# Editing a nanobody against a bacterial acyl carrier protein

The starting design is a nanobody (VHH) that sits against a largely helical face of a bacterial acyl carrier protein.

Target sequence: MTNLEKYNSAFIEVFEVSEEQLNSELVYQSVNTWDSVGHMQLIAELEDTYDIMMDTDDIIDFSSYEKGKEIMKKYEVEL

Starting nanobody: QVQLQESGGGLVQPGGSLRLSCAASGFAISSRNMYWVRQAPEKGLEWVSTIRKRGGHKYYKDSVKGRFTVSRDNAKNTLYLQMNSLKPEDAAQYYCATFVRIGGKSKLYRGQGTQVTVSS

The predicted pose of the binder on its target:
Amino acid sequence: MTNLEKYNSAFIEVFEVSEEQLNSELVYQSVNTWDSVGHMQLIAELEDTYDIMMDTDDIIDFSSYEKGKEIMKKYEVEL
Amino acid sequence: QVQLQESGGGLVQPGGSLRLSCAASGFAISSRNMYWVRQAPEKGLEWVSTIRKRGGHKYYKDSVKGRFTVSRDNAKNTLYLQMNSLKPEDAAQYYCATFVRIGGKSKLYRGQGTQVTVSS
């Protein structure tokens, strides 16, 4: 699987969203499943997928599907 | 199998303290990210704190930062939450939790919880 496919799969699995929902409107709390528990679940899934440890500031700043793509560059994950 | 059992809840006044414990069995507590989550009546689960499997790095929701401390004792296979300066809004059923894979999906596994009540 490509890095983008792994990234997308994490969102689909954790938030139970469709591929069509993976866009700029997918932000924290835009779906019921992206609450505080779901957020930590997504972070944990991404950290396991890419074998990284995200800084606290990056976890807080991870506010949307699109913003997350920019954050992953810090950890050498090109999407 | 993985089991989690919380204890240490009770009734305290505002400004008081409690220390919650979570006895784990079926896995080493240091091998997984461990979480404290809570649920107030008629509300969904709310994340409170994380302690990571590697290095034991600790994260807190903003409203409890500086008041709550998560920790673990690997020899006793036990997770702790020290709660100081408790407020009425902290009253909830508290659970320790971890994510497990069931049927290819990651699911939050939690114990039965321990009740924290904050009232004068």
């Amino acid at each position: 699987m490509t890095n983008l496919e792994k990234y997308n799969s994490a969102f689909i699995e954790v938030f139970e969203v469709s591929e069509e929902q993976l866009n700029s409107e997918l932000v924290y709390q835009s779906v019921n499943t992206w609450d505080s528990v779901g957020h930590m679940q997504l972070i944990a899934e991404l950290e396991d997928t890419y074998d990284i440890m995200m800084d606290t500031d990056d976890i807080i700043d991870f506010s949307s599907y699109e913003k997350g793509k920019e954050i992953m560059k810090k950890y050498e994950v090109e999407l | 199998q993985v089991q989690l059992q919380e204890s240490g809840g009770g009734l305290v006044q505002p400004g008081g303290s409690l220390r919650l414990s979570c006895a784990a069995s079926g896995f080493a507590i240091s091998s997984r990210n461990m979480y404290w989550v809570r649920q107030a009546p008629e509300k969904g689960l709310e994340w409170v704190s994380t302690i990571r499997k590697r290095g034991g790095h600790k994260y807190y929701k903003d409203s409890v930062k500086g008041r709550f401390t998560v920790s673990r004792d690997n020899a006793k296979n036990t997770l702790y939450l020290q709660m100081n300066s408790l407020k009425p809004e902290d009253a909830a059923q508290y659970y320790c939790a971890t994510f497990v894979r069931i049927g290819g999906k990651s699911k939050l596994y939690r114990g039965q919880g321990t009740q924290v009540t904050v009232s004068s």

Every structure and effect on binding here is a computational prediction, not a measurement. Numbering runs sequentially along each chain, and residues are the nanobody's unless marked as the target's.

Y35 (CDR1), W47 (framework) and F99 (CDR3) gather around target M40, while Y59 (CDR2) rests on target T56 and I59. Around these aromatics, R52, K53, R54 and R101 form salt bridges with target E47, D48, D51 and E45, respectively. Each mutant is made from the template, the best design so far.

1. H57->Y in CDR2 and K107->E in CDR3 leave computed binding about level. Neither original residue touches the target consistently. The tyrosine reaches target T56 and hydrogen-bonds to it, while the glutamate only grazes target Q41. These contacts bring no clear net benefit, and the template stays.

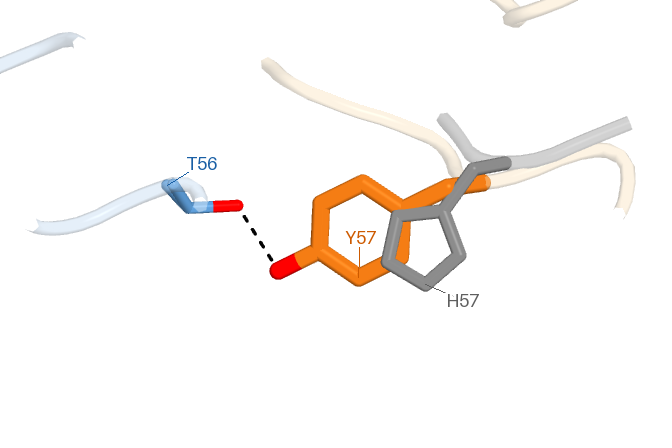
H57->Y beside target T56, with the old side chain gray, the new one orange and the target's residue blue. These views use one predicted model apiece and draw its polar contacts as dashes; only those that persist from model to model count as bonds in the text.

2. Y35->K and Y59->D are predicted to weaken binding greatly. The tyrosines cover target M40, T56 and I59, and Y59 also hydrogen-bonds to the backbone of target M54. The mutant cannot be placed reliably, but charged groups are plausibly poor partners for this mostly nonpolar surface.

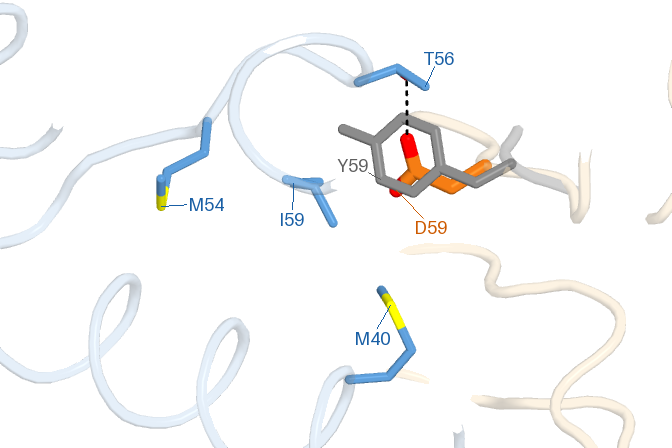
Y59->D with target M40, M54, T56 and I59.

3. With R52->L, R54->I and Y59->F, all in CDR2, the modelled interface deteriorates sharply. The edits remove the charges that pair with target E47 and D51, along with the tyrosine hydroxyl. No trustworthy binding arrangement emerges. Losing so much polar character at once may be the cause, though no edit can be singled out.

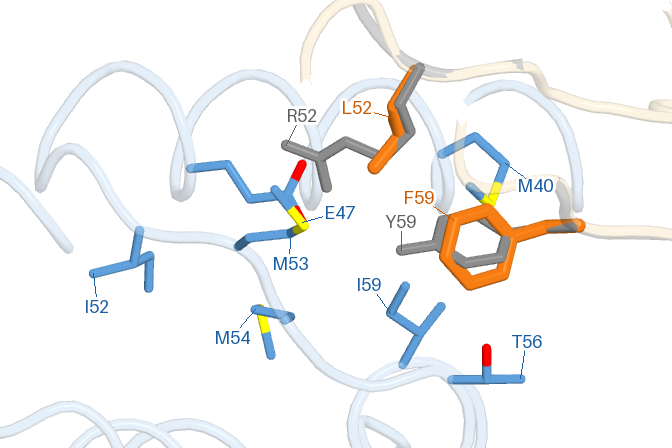
Y59->F and R52->L laid onto the template's pose, near target M40, E47, M53, M54, T56 and I59.

4. R52->K, R101->Q and S106->H, the last two in CDR3, send computed binding down. Lysine keeps the bridge to target E47 but leaves target M53. Glutamine loses the bridge to target E45, and R54 parts from target D51. Histidine adds a hydrogen bond to target E45, apparently too little to compensate.

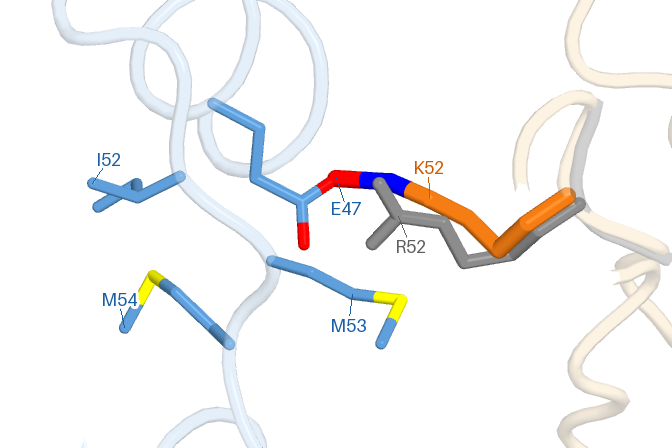
R52->K with target E47, I52, M53 and M54.

5. N33->R in CDR1, Y59->T in CDR2 and G104->N in CDR3 are predicted to be tolerated, without a gain. The long arginine lies against target A44 and bridges to target E47 and D48. The small threonine only skims target T56 and I59, and position 104 stays marginal. Gains and losses may cancel, and the template is unchanged.

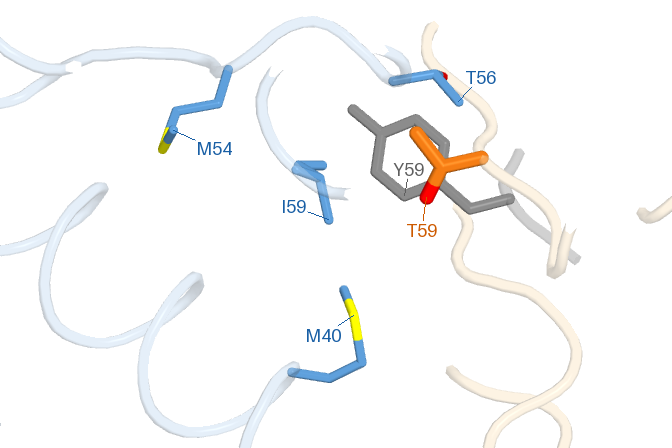
Y59->T with target M40, M54, T56 and I59.

6. R52->G with S106->R is predicted to be severely damaging. Glycine removes the side chain that meets target E47 and M53, while arginine adds bulk where the nanobody's backbone bonds to target Q41. The mutant's placement is too uncertain to show which matters.

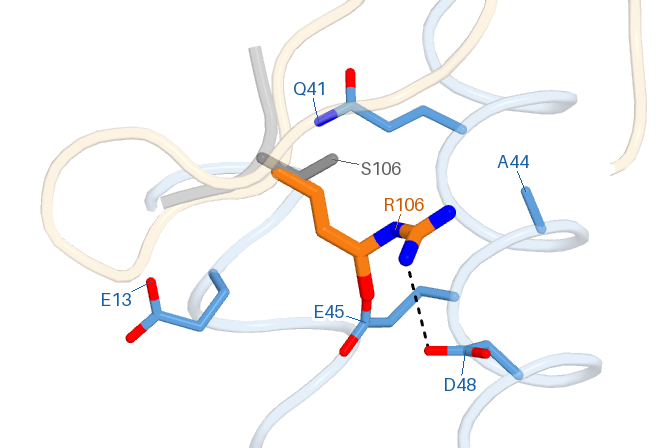
S106->R with target E13, Q41, A44, E45 and D48.

7. S31->N in CDR1 makes no appreciable difference to computed binding. Neither serine nor asparagine keeps a contact with the target, which probably explains why this polar swap goes unnoticed. It is not carried forward.

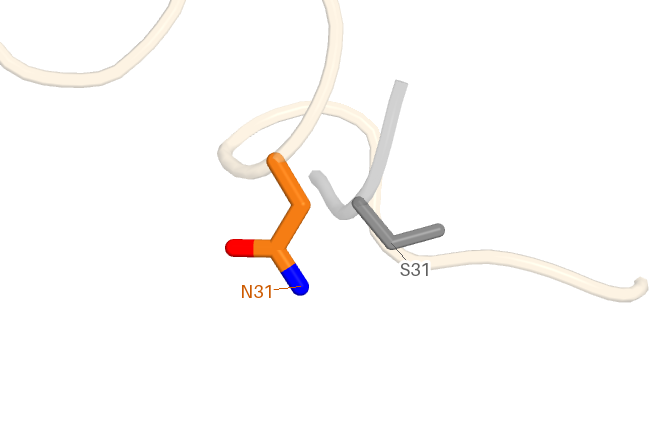
S31->N, with no target residue close enough to draw.

8. R52->I with S106->R is predicted to weaken binding, though less drastically than mutant 6. Isoleucine cannot replace the salt bridge to target E47, but it may preserve more local packing or loop rigidity than glycine. Without a dependable pose, contacts cannot confirm this.

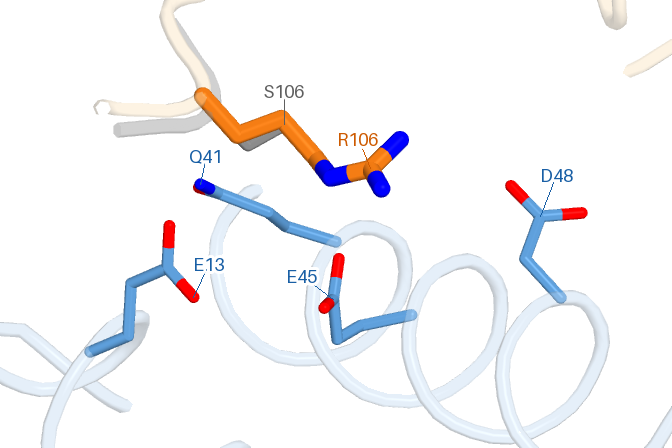
S106->R laid onto the template's pose, with target E13, Q41, E45 and D48.

9. After Y35->K, R52->L and F99->N, one edit in each CDR, computed binding goes far down. The rings that meet target M40 and Q41 become polar side chains, and the charge facing target E47 becomes a hydrocarbon. The mutant finds no convincing seat, plausibly because both surfaces lose their matching chemistry.

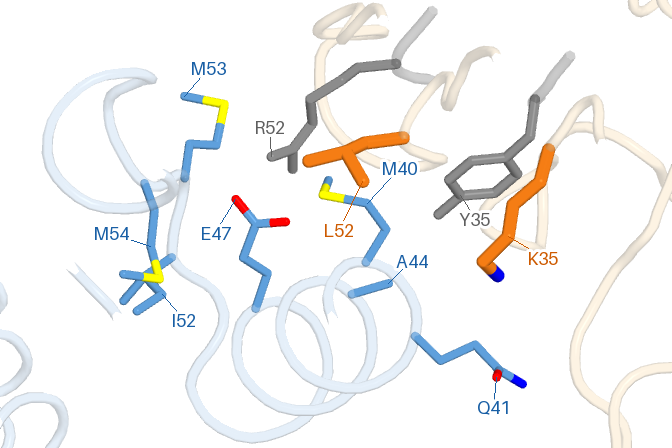
R52->L and Y35->K near target M40, Q41, A44, E47 and M53.

10. R101->H alone is predicted to strengthen binding. Histidine gives up the salt bridge to target E45 and makes no lasting contact of its own. The gains appear in CDR2: R52 settles against target E47, Y59 hydrogen-bonds to that same glutamate, and H57 meets target M53. The benefit may therefore come from a small shift in seating. This mutant becomes the template.

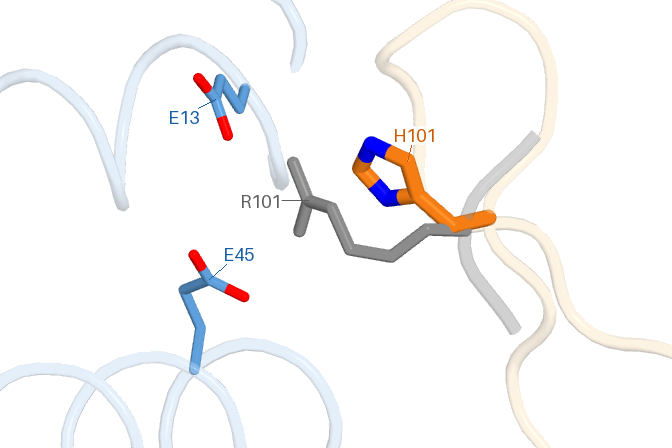
R101->H with target E13 and E45.

11. With H101->R, K105->R and S106->L, all in CDR3, computed binding goes up greatly. The restored R101 bridges to both target E45 and D48, as K53 releases the latter. Position 105 trades a bridge to target E16 for a hydrogen bond to the backbone of target E13. L106 keeps the backbone bond to target Q41 and adds packing against target A44 and E45. Leucine plausibly suits the alanine methyl and the glutamate's hydrocarbon stem, although its share is not isolated. All three edits enter the template.

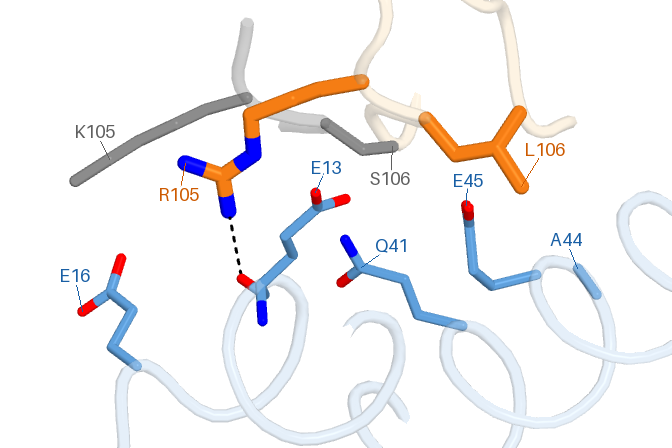
S106->L and K105->R with target E13, E16, Q41, A44 and E45.

12. Y35->V, Y59->W and F99->D make the modelled interface deteriorate badly. In the template, all three rings touch target M40. The mutant docks differently, with V35 at target V37 and W59 at target E16 and Q41. D99 hydrogen-bonds to target S36 but sits near the like charge of target D35. Dismantling the aromatic cluster probably removes what holds the original orientation.

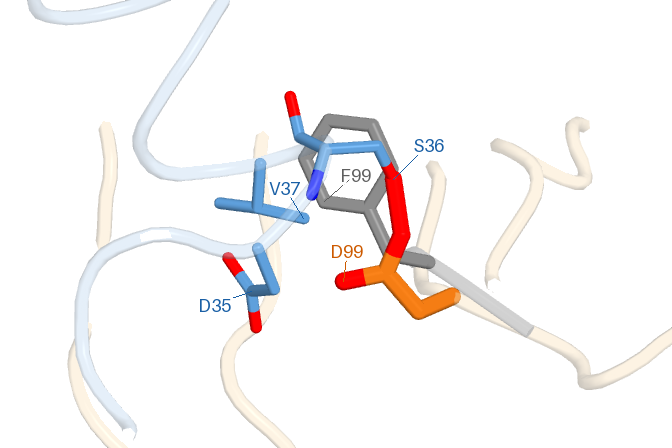
F99->D with target D35, S36 and V37, the old binder laid onto the new pose.

13. R105->G leaves computed binding essentially unchanged. Glycine still hydrogen-bonds to target E13, using its own backbone, and H57 gains a bond to target T56. The arginine side chain thus seems dispensable, which points toward L106, R101 or their combination as the source of mutant 11's gain. The template keeps R105.

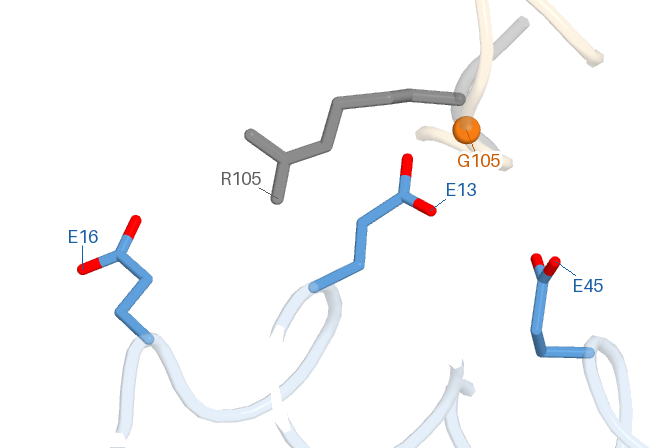
R105->G with target E13, E16 and E45.

14. R52->N with L106->P is predicted to be highly damaging. Asparagine holds target E47 by a hydrogen bond but loses target M53 and M54. Proline stays with target Q41 while giving up target A44 and E45. Y35 and Y59 also leave target M40. K53 and R54 regain their salt bridges, which apparently cannot make up for the lost packing.

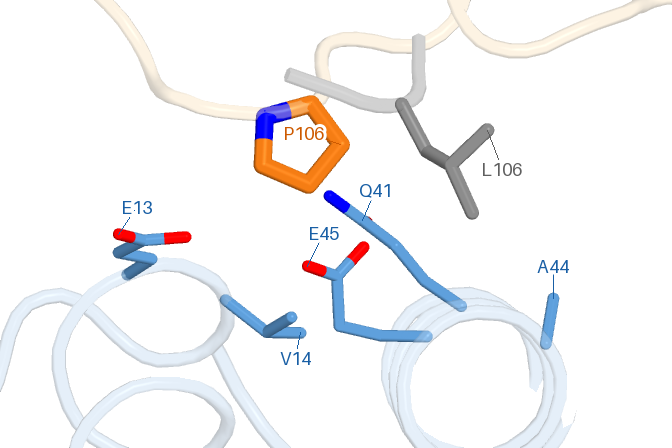
L106->P with target E13, V14, Q41, A44 and E45.

15. Y59->M and F99->M are predicted to be tolerated. M59 still covers target T56 and I59, and M99 still covers target M40 and Q41, though each reaches less widely than the ring it replaces. L106 adds a backbone bond to target E45. Nonpolar bulk seems to matter more here than aromaticity, but with no clear gain the template stands.

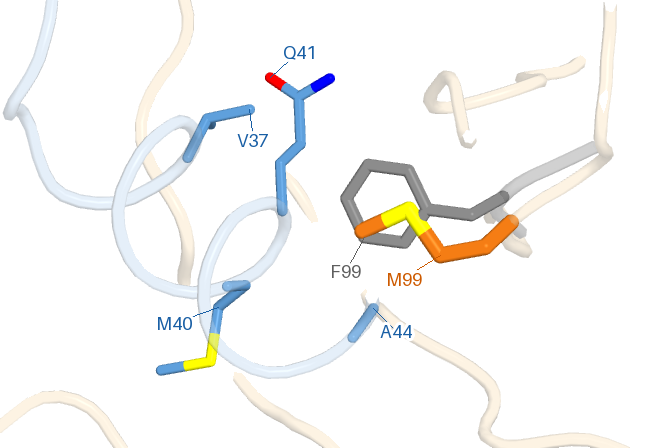
F99->M with target V37, M40, Q41 and A44.

16. R52->Q and G55->E, both in CDR2, are predicted to be advantageous. Glutamine keeps the hydrogen bond to the backbone of target M54, while giving up target M53 and the bridge to target E47. N33 now hydrogen-bonds to that glutamate, and Y59 extends to target I60. E55 has no persistent target contact, so its contribution is unclear. The charge at position 52 appears unnecessary in this setting, and both edits are kept.

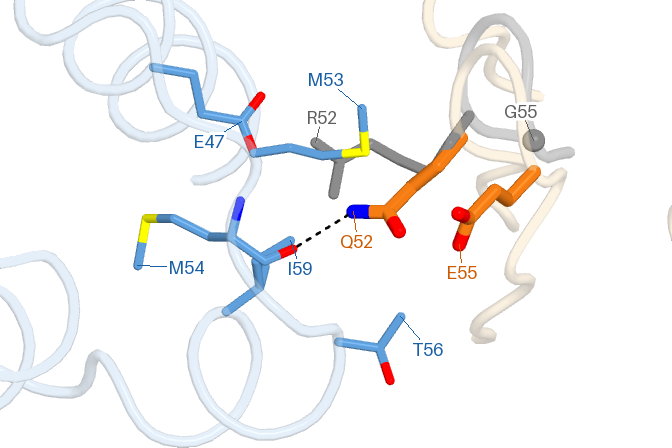
R52->Q and G55->E with target E47, M53, M54, T56 and I59.

Mutant 16 is the best design overall, with computed binding far above that of the start. It carries R52->Q, G55->E, K105->R and S106->L, and its interface is modelled with confidence.

Final nanobody: QVQLQESGGGLVQPGGSLRLSCAASGFAISSRNMYWVRQAPEKGLEWVSTIQKREGHKYYKDSVKGRFTVSRDNAKNTLYLQMNSLKPEDAAQYYCATFVRIGGRLKLYRGQGTQVTVSS

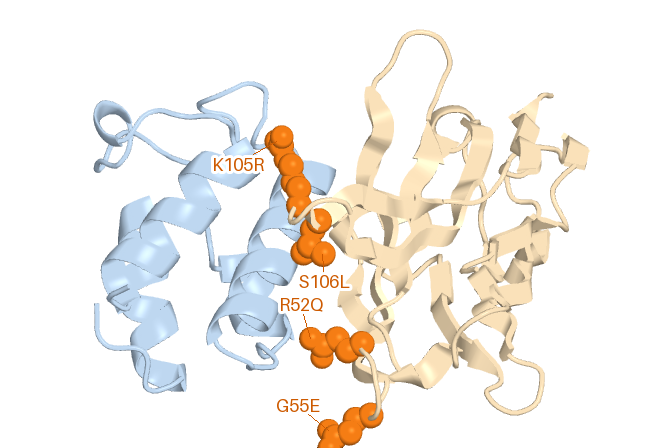
The whole final complex, with the target pale blue, the binder pale orange and side chains that differ from the start as orange spheres.

For this target, the predictions favor a nonpolar core around target M40, formed by Y35, W47, Y59 and F99, with framework L45 against target V37. Methionines can stand in at 59 and 99. Along the target helix bearing Q41, A44, E45 and D48, they favor leucine at 106, which combines packing with a backbone hydrogen bond, together with arginine at 101. At 52, the favored design has a polar side chain long enough to reach the backbone of target M54, while N33 attends to target E47. Positions 31 and 105 appear forgiving.

The predictions argue against charges at 35, 59 or 99, short or purely nonpolar residues at 52, and proline or arginine at 106, although each warning comes from combined edits. Extra salt bridges are no guarantee of better computed binding on this acidic target, and they appear a poor trade for packing in the core.